# Recognition of an Anaerovibrio cation transporter by an antibody Fv

The target is a cation transporter from Anaerovibrio, and the sequence studied may be a single domain of it.

Target sequence: MKKNIKLDGLDCAVCAGKMEDGISKLEGVKSCKISYMSQRMIIDVEDGSYDTVMKSAKKIIHDLEPDVIING

Starting antibody Fv: VH: QVQLVESGGGVVQPGRSLRLSCAASGFTFSDYEMHWVRQTPDRGLEWVAIINYDGTNKFYADSVKGRFTISRDNYKNTLYLQMNSLRAEDTAVYFCARDQDELSSVDLMYYWGQGTLVTVSS VL: DIQMTQSPSTLSASVGDRVTITCRASQSIDNYLAWYQQKPGKAPKLLIYKASTLHTGVPSRFSGSGSGTEFTLTISGLQPDDFVTYYCLQFSKPYTFGQGTKVEIK

Predicted complex (target, then binder):
């Protein structure tokens, strides 16, 4: 299951890369790509894992950049 | 085949405005981030602006903030640069460029147009 | 904005030489640095991204190194087509080109 999620307030490509790396390691994530320039995340998750994965992904994002607004 | 064609360059006086266009073909324009980059013989390449695929996010170099506006029309497959309050130092060849095919934290310019010359002089 | 200082501005060398070009960032950009080559009258061409990764189709005589604030492009065994201009680009926040290095035949 592939989702496009807007991330308002991403501050730099280095931060986006760290978020991408951390989220890609989560159980149930097939792939994760985050672009600072497009202010979005494209995440592909195992069926039935979306709610659990998104809870963990939101924590990873906010630990790195607390002011990011996640629309999804 | 990816093609990008800039137009709208010309000679203008300082303080005036100019609008550049970039006509895109050979790819699904609305899937890609687009850039403006300018070049002079003495200063080399200078990145100017980026606009994301749907036009909701824009970033500018400090040298043009508040004076230039990047925009796009995904129906017409056209990228724009509105240049207001032009200065002599804005004189350059202006290129449009397409970001790469795949969303990632590596957003780099791969395909470039031929450029259009803007000359700002009295 | 992040400033990029590229040196030297001009470099004289001979075919077969090994040369290095340096870029310094005003703050850490991790490894978010790219190297572009530009031949006269042509669009820039990506050589290296993420400081050291060769872009597809780029000859192995090009190599990049560095992280943080100091980066180098090395060309081992210069060829006639390499006597052109090189730019570094930081793409951490948002984009800044270096001033360029023209490699000239001695």
């Amino acid at each position: 299951m592939k989702k496009n999620i807007k991330l308002d307030g991403l501050d730099c490509a280095v931060c986006a890369g760290k978020m991408e790396d951390g989220i890609s390691k989560l159980e149930g994530v097939k792939s994760c790509k985050i672009s600072y320039m497009s202010q979005r995340m494209i995440i592909d998750v195992e069926d039935g894992s979306y709610d659990t994965v998104m809870k963990s992904a939101k924590k990873i994002i906010h630990d790195l950049e607390p002011d990011v607004i996640i629309n999804g | 085949q990816v093609q990008l064609v800039e137009s709208g360059g010309g000679v203008v006086q300082p303080g005036r405005s100019l609008r550049l266009s970039c006509a895109a073909s050979g790819f699904t324009f609305s899937d890609y981030e687009m850039h403006w980059v300018r070049q002079t013989p003495d200063r080399g390449l200078e990145w100017v602006a980026i606009i994301n695929y749907d036009g909701t996010n824009k970033f500018y170099a400090d040298s043009v903030k508040g004076r230039f506006t990047i925009s796009r029309d995904n129906y017409k497959n056209t990228l724009y640069l509105q240049m207001n309050s032009l200065r002599a130092e804005d004189t350059a060849v202006y290129f449009c460029a397409r970001d790469q095919d795949e969303l990632s934290s590596v957003d780099l310019m791969y395909y470039w147009g031929q450029g259009t010359l803007v000359t700002v002089s009295s | 904005d992040i400033q990029m200082t590229q040196s030297p501005s001009t470099l004289s060398a001979s075919v077969g030489d090994r040369v290095t070009i340096t870029c310094r960032a005003s703050q850490s950009i991790d490894n978010y640095l790219a190297w572009y080559q530009q031949k006269p009258g042509k669009a820039p061409k990506l050589l290296i991204y993420k400081a050291s990764t060769l872009h597809t189709g780029v000859p192995s005589r090009f190599s990049g190194s560095g992280s943080g604030t100091e980066f180098t492009l090395t060309i081992s065994g210069l060829q006639p087509d390499d006597f052109v201009t090189y730019y570094c680009l930081q793409f951490s926040k948002p984009y800044t080109f270096g001033q360029g290095t023209k490699v000239e035949i001695k």

The site spans a helix bearing A13, V14 and E20, the nearby loop residue D11, and two strands joined by the Y36–M37–S38 loop. Target residues have no prefix, while H: and L: mark the binder's heavy and light chains, each numbered sequentially. Initially, H:I50, H:F59, H:D107 and L:Y95 gather around M37. The third heavy-chain loop, CDR-H3, also reaches E20 and I42, and the light chain covers D11 through V14.

All structures and outcomes here come from computation, not measurement. Each candidate modifies the working design, the best so far, and its substitutions are kept only if it ranks higher.

## 1. H:E33Q/L:S92I

With H:E33Q/L:S92I applied, predicted binding is reduced. H:E33 in CDR-H1 only grazes S38, while L:S92 in CDR-L3 shares a backbone-to-backbone hydrogen bond with A13. The candidate has no reliable bound model, so the cost of removing a charge cannot be separated from that of adding a branched side chain.

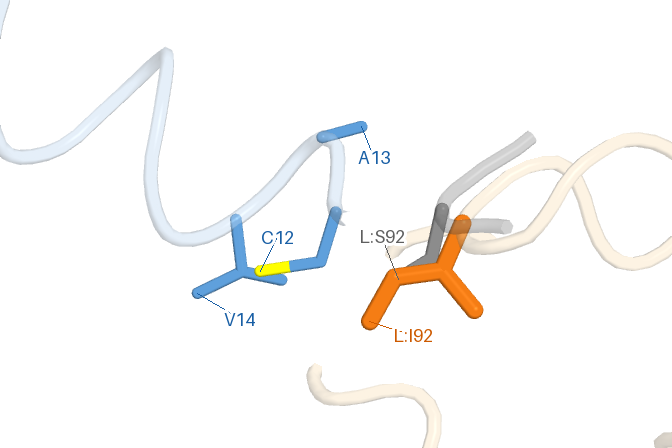
L:S92I beside target C12, A13 and V14, with the old side chain gray, the new one orange and target residues blue. Only one of the repeated predictions is pictured each time, with dashes for its possible hydrogen bonds; the text counts only contacts that most of the models share.

## 2. H:D54A/H:S105N

The expectation is that H:D54A/H:S105N greatly weakens binding. H:D54 has no persistent target contact, whereas H:S105 in CDR-H3 hydrogen-bonds to E20. A longer amide may fit poorly where the small hydroxyl sits, although the candidate cannot be placed well enough to confirm this.

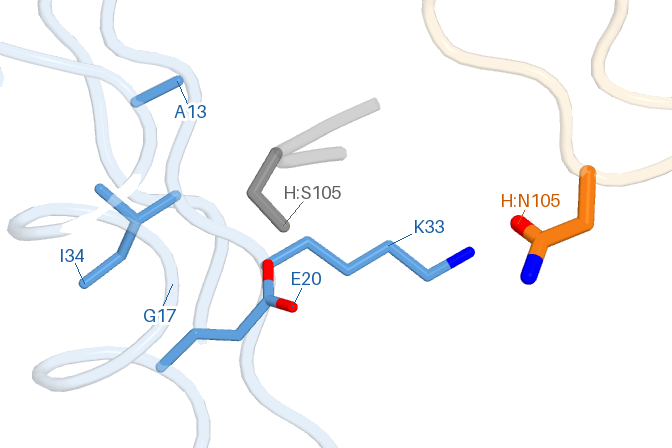
H:S105N, overlaid on the earlier pose, near target G17, E20 and I34.

## 3. H:L103M/H:S105D

The modelled effect of H:L103M/H:S105D is reduced target engagement. In the working design, H:L103 rests against I42 and H:S105 bonds to E20. Aspartate would bring one carboxylate toward another, making repulsion plausible, but the new arrangement is uncertain and methionine may contribute.

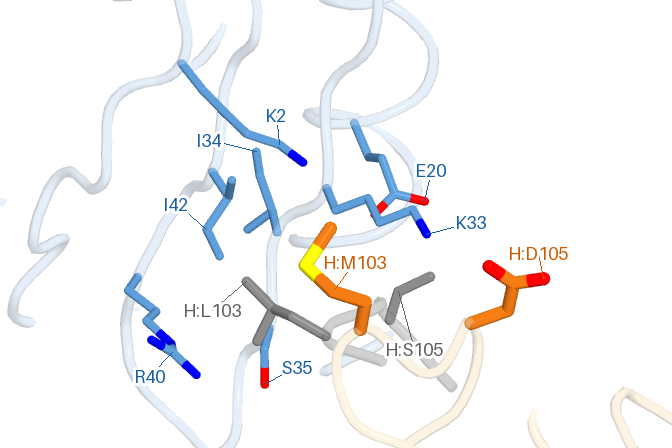
H:L103M/H:S105D, overlaid on the earlier pose, with target E20, K33, I34 and I42.

## 4. L:Y32M/L:F91Y

According to the prediction, the L:Y32M/L:F91Y variant binds about as well as the working design. Methionine in CDR-L1 only brushes A13 and V14, where tyrosine packs, and either ring at L:91 scarcely reaches A13. A new hydrogen bond from the H:D31 backbone to R40 may offset packing lost at C12, Y36 and I42. The substitutions are not kept.

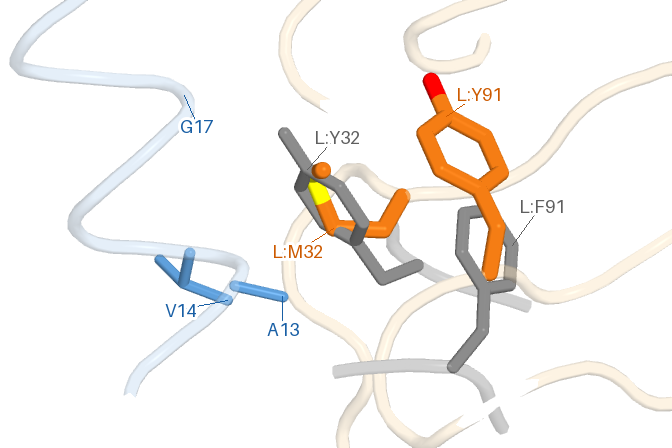
L:Y32M/L:F91Y beside target A13, V14 and G17.

## 5. H:Y53F/H:F59Y/H:S105D

With H:Y53F/H:F59Y/H:S105D in place, binding is predicted to fall. In CDR-H2, H:Y53 lightly touches N4, S38 and R40, and H:F59 lies against Y36 and M37. No dependable pose emerges. Aspartate near E20 is again a suspect, though the hydroxyl changes on the rings are not tested separately.

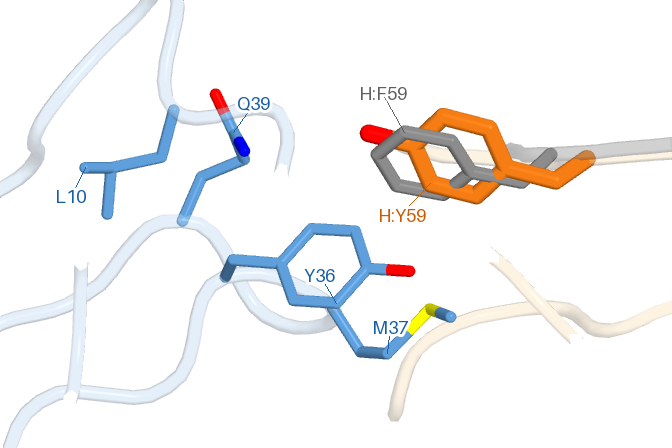
H:F59Y near target L10, Y36, M37 and Q39.

## 6. H:T56D/L:K93Y

H:T56D/L:K93Y is expected to weaken binding sharply. H:T56 makes no lasting contact, but L:K93 in CDR-L3 forms a salt bridge with D11 and leans on C12. Tyrosine cannot supply that positive charge, a likely explanation even though the new contacts are unresolved.

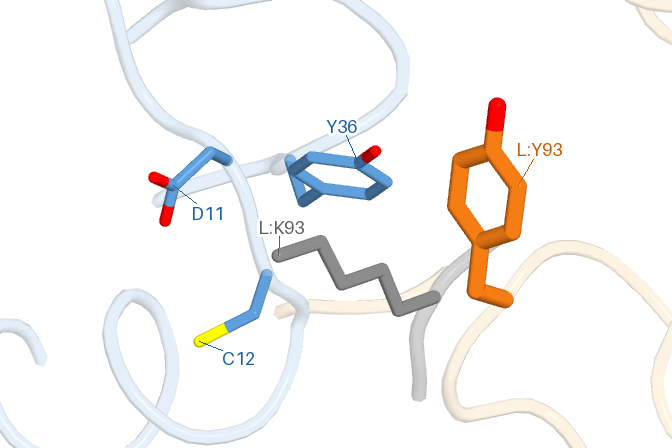
L:K93Y beside target D11, C12 and Y36.

## 7. H:Y53F/H:S105R

For H:Y53F/H:S105R, computed engagement is reduced relative to the working design. The substitutions remove the hydroxyl of the peripheral H:Y53 and replace the serine bonded to E20, leaving no trustworthy pose. Arginine would complement E20 in charge, so the result suggests that size matters at H:105.

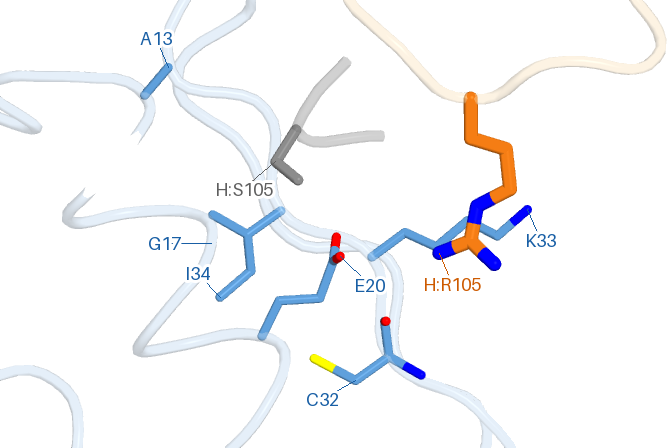
H:S105R, superimposed on the earlier pose, near target E20, K33 and I34.

## 8. H:N52L/L:Y32S

The prediction has H:N52L/L:Y32S binding less well than the working design. H:N52 skims M37 and S38, while L:Y32 covers A13 and V14. Serine is probably too small and polar for that nonpolar patch, but without a settled pose the leucine cannot be cleared.

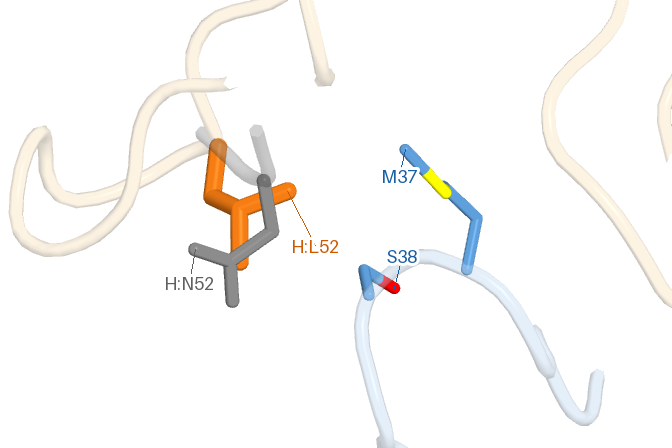
H:N52L beside target M37 and S38.

## 9. H:D107L/L:K93S/L:P94G

With H:D107L/L:K93S/L:P94G applied, modelled binding declines. Beforehand, H:D107 contacts M37, L:K93 pairs with D11, and L:P94 lies at the edge of Y36 and M37. The candidate's placement is uncertain. Loss of either charge could matter, as could a CDR-L3 loosened by glycine.

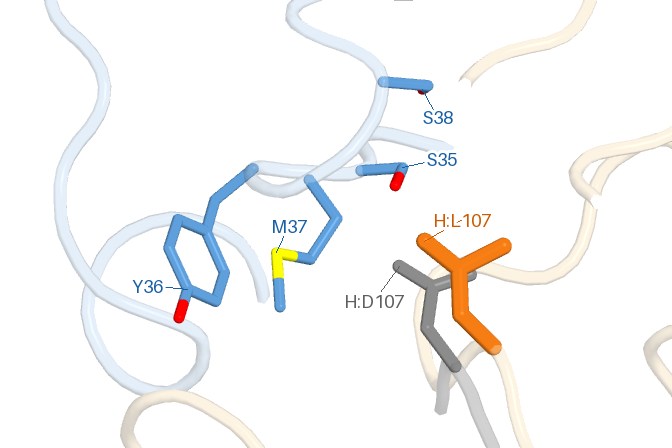
H:D107L near target S35, Y36, M37 and S38.

## 10. H:D101E/L:Y32F

The expectation is that H:D101E/L:Y32F strengthens binding. Phenylalanine preserves the packing on A13 and V14, suggesting that this patch has no need of a hydroxyl. Neither acid at H:101 in CDR-H3 steadily touches the target. Elsewhere, H:Y53 gains a hydrogen bond to N4, and H:L103 extends its packing to K33 and I34. The benefit may therefore be indirect, and neither substitution can be credited alone. This candidate becomes the working design.

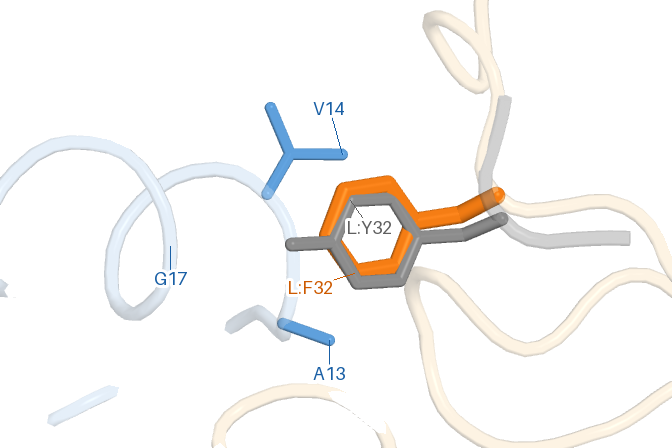
L:Y32F beside target A13, V14 and G17.

## 11. H:Y53H/L:F91Y

The predicted effect of H:Y53H/L:F91Y is a large drop in engagement. H:Y53 now bonds to N4, whereas L:F91 hardly meets A13. The shorter histidine may fail to reproduce tyrosine's contacts. L:F91Y is tolerated in candidate 4, but in a different setting, and no reliable pose decides the matter.

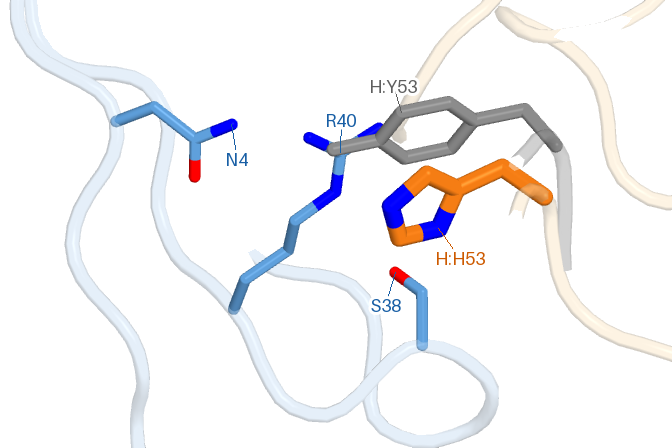
H:Y53H near target N4, S38 and R40.

## 12. H:N52G/H:S104Q

According to the prediction, the H:N52G/H:S104Q variant binds far worse than the working design. There, H:N52 sits against S38, and H:S104 grazes E20, I34 and S35. Glycine removes a contacting side chain and glutamine may crowd CDR-H3 against the target, though the candidate yields no firm structure to check.

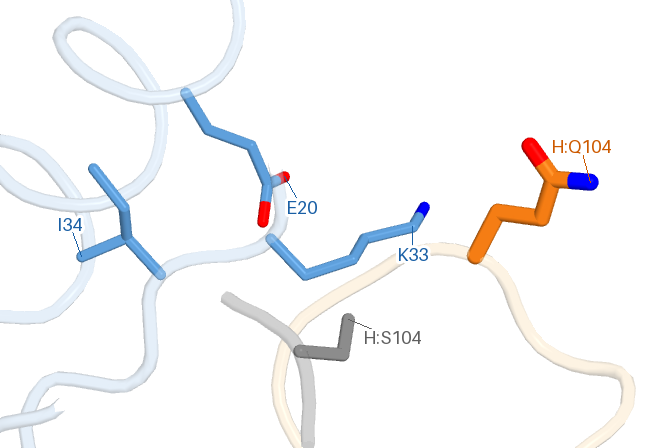
H:S104Q, overlaid on the earlier pose, with target E20, K33 and I34.

## 13. H:N57R/H:D107E

With H:N57R/H:D107E applied, predicted binding is enhanced. In CDR-H2, arginine retains asparagine's packing on Q39 and hydrogen bond to the M37 backbone, and adds a bond to the Y36 backbone and a salt bridge with D11. In CDR-H3, glutamate retains aspartate's bond to S35 and packing on M37, while also pressing against S35 and bonding to the backbone of Y36 and M37.

Longer polar side chains thus appear to reach this loop's main chain more fully. Elsewhere, H:E101 gains a salt bridge with K33 and H:S105 packs against E20, while the H:E33–S38 and H:Y53–N4 hydrogen bonds and the H:F59–Y36 contact disappear. Both substitutions are carried forward.

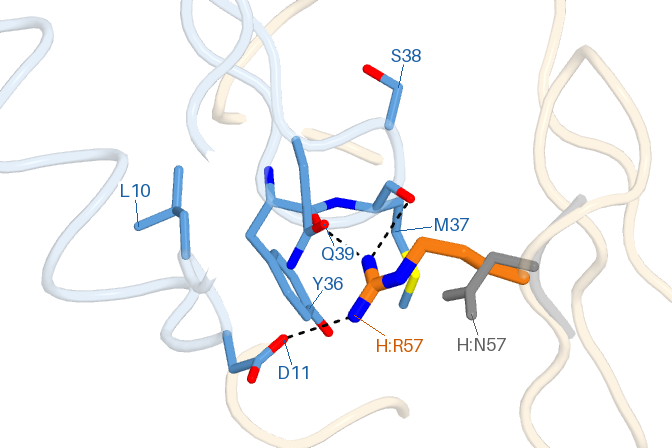
H:N57R, with the old binder overlaid on the new pose, near target D11, Y36, M37 and Q39.

## 14. L:F32L/L:S92R

L:F32L/L:S92R is expected to weaken binding. Leucine still covers A13 and V14, and arginine packs against V14 where serine makes only glancing contacts. These local changes do not explain the decline, although the loss of H:S105 packing on E20 hints at a wider shift.

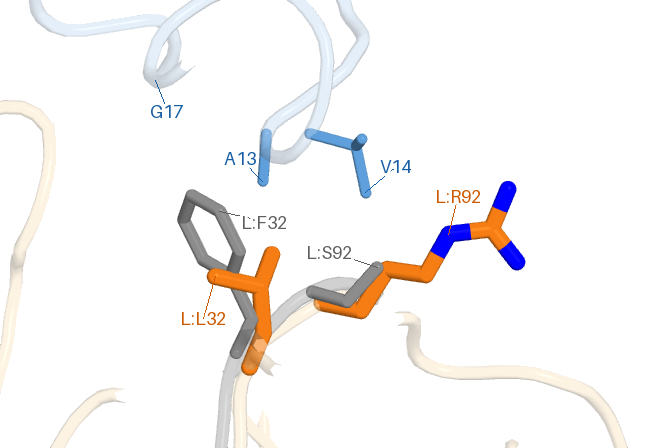
L:F32L/L:S92R beside target A13, V14 and G17.

## 15. H:E102R/H:L103Y/L:F32L

For H:E102R/H:L103Y/L:F32L, computed engagement falls far below that of the working design. Beforehand, H:E102 just reaches R40, H:L103 lies across K33, I34, S35, R40 and I42, and L:F32 covers A13 and V14. Arginine may repel R40, and tyrosine may suit the strand surface poorly, but no convincing pose distinguishes these possibilities.

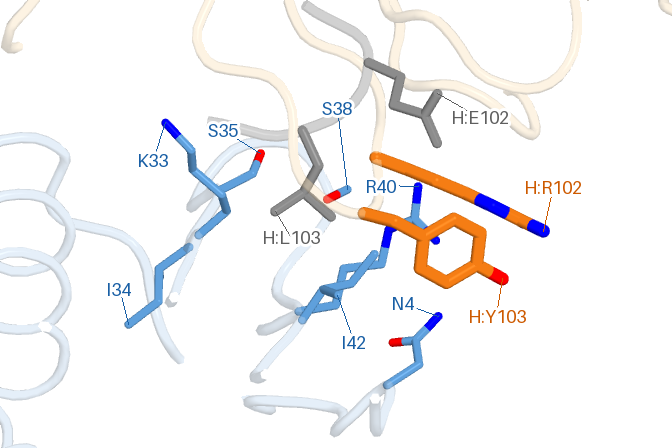
H:E102R/H:L103Y, superimposed on the earlier pose, near target K33, S35, R40 and I42.

## 16. H:E33D/H:L103Y

The prediction has H:E33D/H:L103Y binding much less well than the working design. Shortening H:E33 exchanges packing on M37 for a hydrogen bond to S38, and tyrosine retains only I42 from leucine's broad footprint. H:R57 loses its bond to the M37 backbone, and H:S105 loses its packing and backbone bond with E20. The disturbance seems to spread across the site, and either substitution could start it.

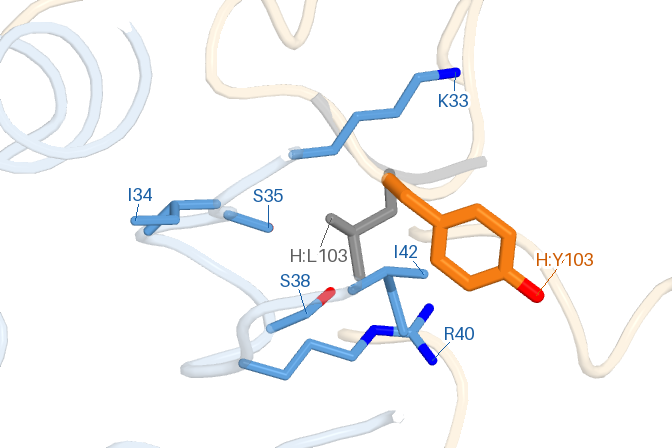
H:L103Y with target K33, I34, S35, R40 and I42.

## 17. H:D99V/H:L103F

With H:D99V/H:L103F in place, modelled binding is greatly reduced. Phenylalanine keeps only R40 and I42 among leucine's partners. H:S105 loses its packing on E20, and H:E107 loses its packing on S35 and its bond to the Y36 backbone. Neither residue at H:99 holds a target contact, so any harm from valine presumably acts through the shape of CDR-H3.

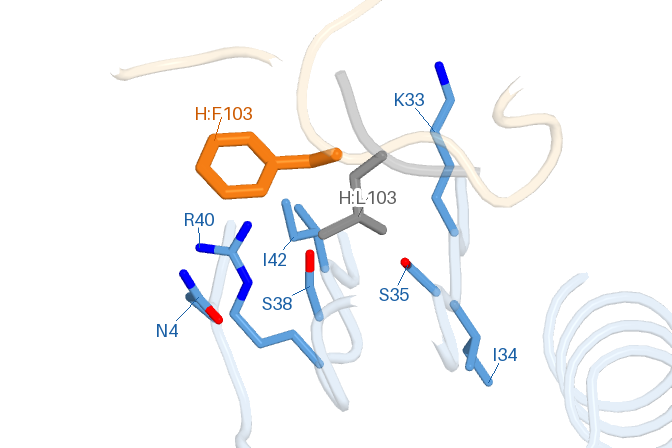
H:L103F near target K33, S35, R40 and I42.

## 18. H:L103F/L:F32L/L:P94L

The expectation is that H:L103F/L:F32L/L:P94L strengthens binding. Here phenylalanine spans the whole patch of K33, I34, S35, R40 and I42. L:L32 maintains packing on A13 and V14, while L:L94 gives up proline's faint contact with Y36 and M37. H:E107 gains packing on Y36, and the H:E101–K33 salt bridge is lost.

The ring can evidently fit, which casts suspicion on H:D99V in candidate 17. Similar reasoning points to L:S92R in candidate 14. No single substitution is isolated as the source of the gain, and all three are kept.

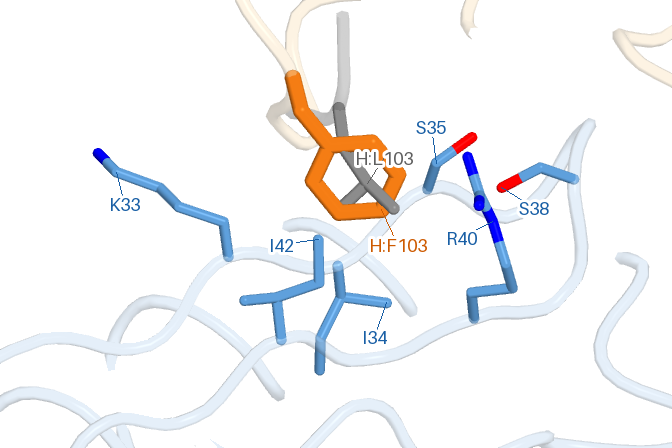
H:L103F beside target K33, I34, S35, R40 and I42.

## The final design and what the target favors

Candidate 18 is the best overall, with a confidently modelled interface and predicted binding far better than at the start. It carries H:N57R/H:D101E/H:L103F/H:D107E and L:Y32L/L:P94L.

Final sequences: VH: QVQLVESGGGVVQPGRSLRLSCAASGFTFSDYEMHWVRQTPDRGLEWVAIINYDGTRKFYADSVKGRFTISRDNYKNTLYLQMNSLRAEDTAVYFCARDQEEFSSVELMYYWGQGTLVTVSS VL: DIQMTQSPSTLSASVGDRVTITCRASQSIDNLLAWYQQKPGKAPKLLIYKASTLHTGVPSRFSGSGSGTEFTLTISGLQPDDFVTYYCLQFSKLYTFGQGTKVEIK

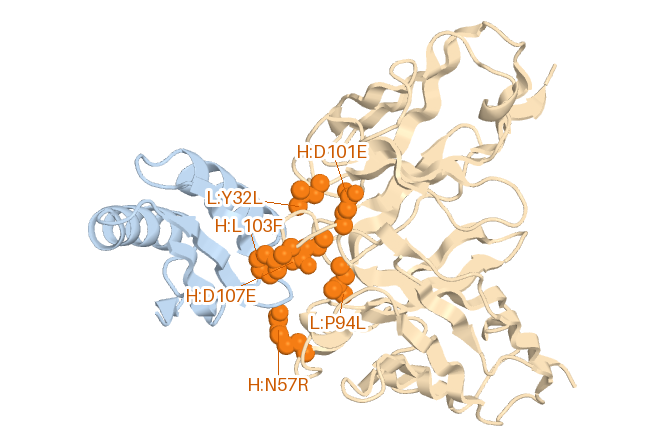
The final complex, with the target pale blue, the binder pale orange and side chains that differ from the start as orange spheres.

The predictions favor a binder that surrounds the Y36–S38 loop and hydrogen-bonds to its backbone. H:E33, H:I50, H:N52 and H:F59 enclose M37, with H:Y53 against S38 and R40. Long polar side chains, arginine at H:57 and glutamate at H:107, reach the main chain and also engage D11 and S35, respectively.

Around that center, they favor leucine or phenylalanine at H:103 over the strands, and a small serine at H:105, bonded to E20 and, backbone to backbone, to I34. The A13–V14 patch suits a nonpolar leucine or phenylalanine at L:32, with L:D30 alongside V14.

They disfavor combinations that put larger or charged residues at H:105, tyrosine at H:103, serine at L:32 or bulky residues at L:92, as well as those replacing H:E33, H:N52, H:Y53, H:D99 or L:K93. Because every candidate changes several positions, these cautions are inferences, and each side chain is best judged together with its neighbors.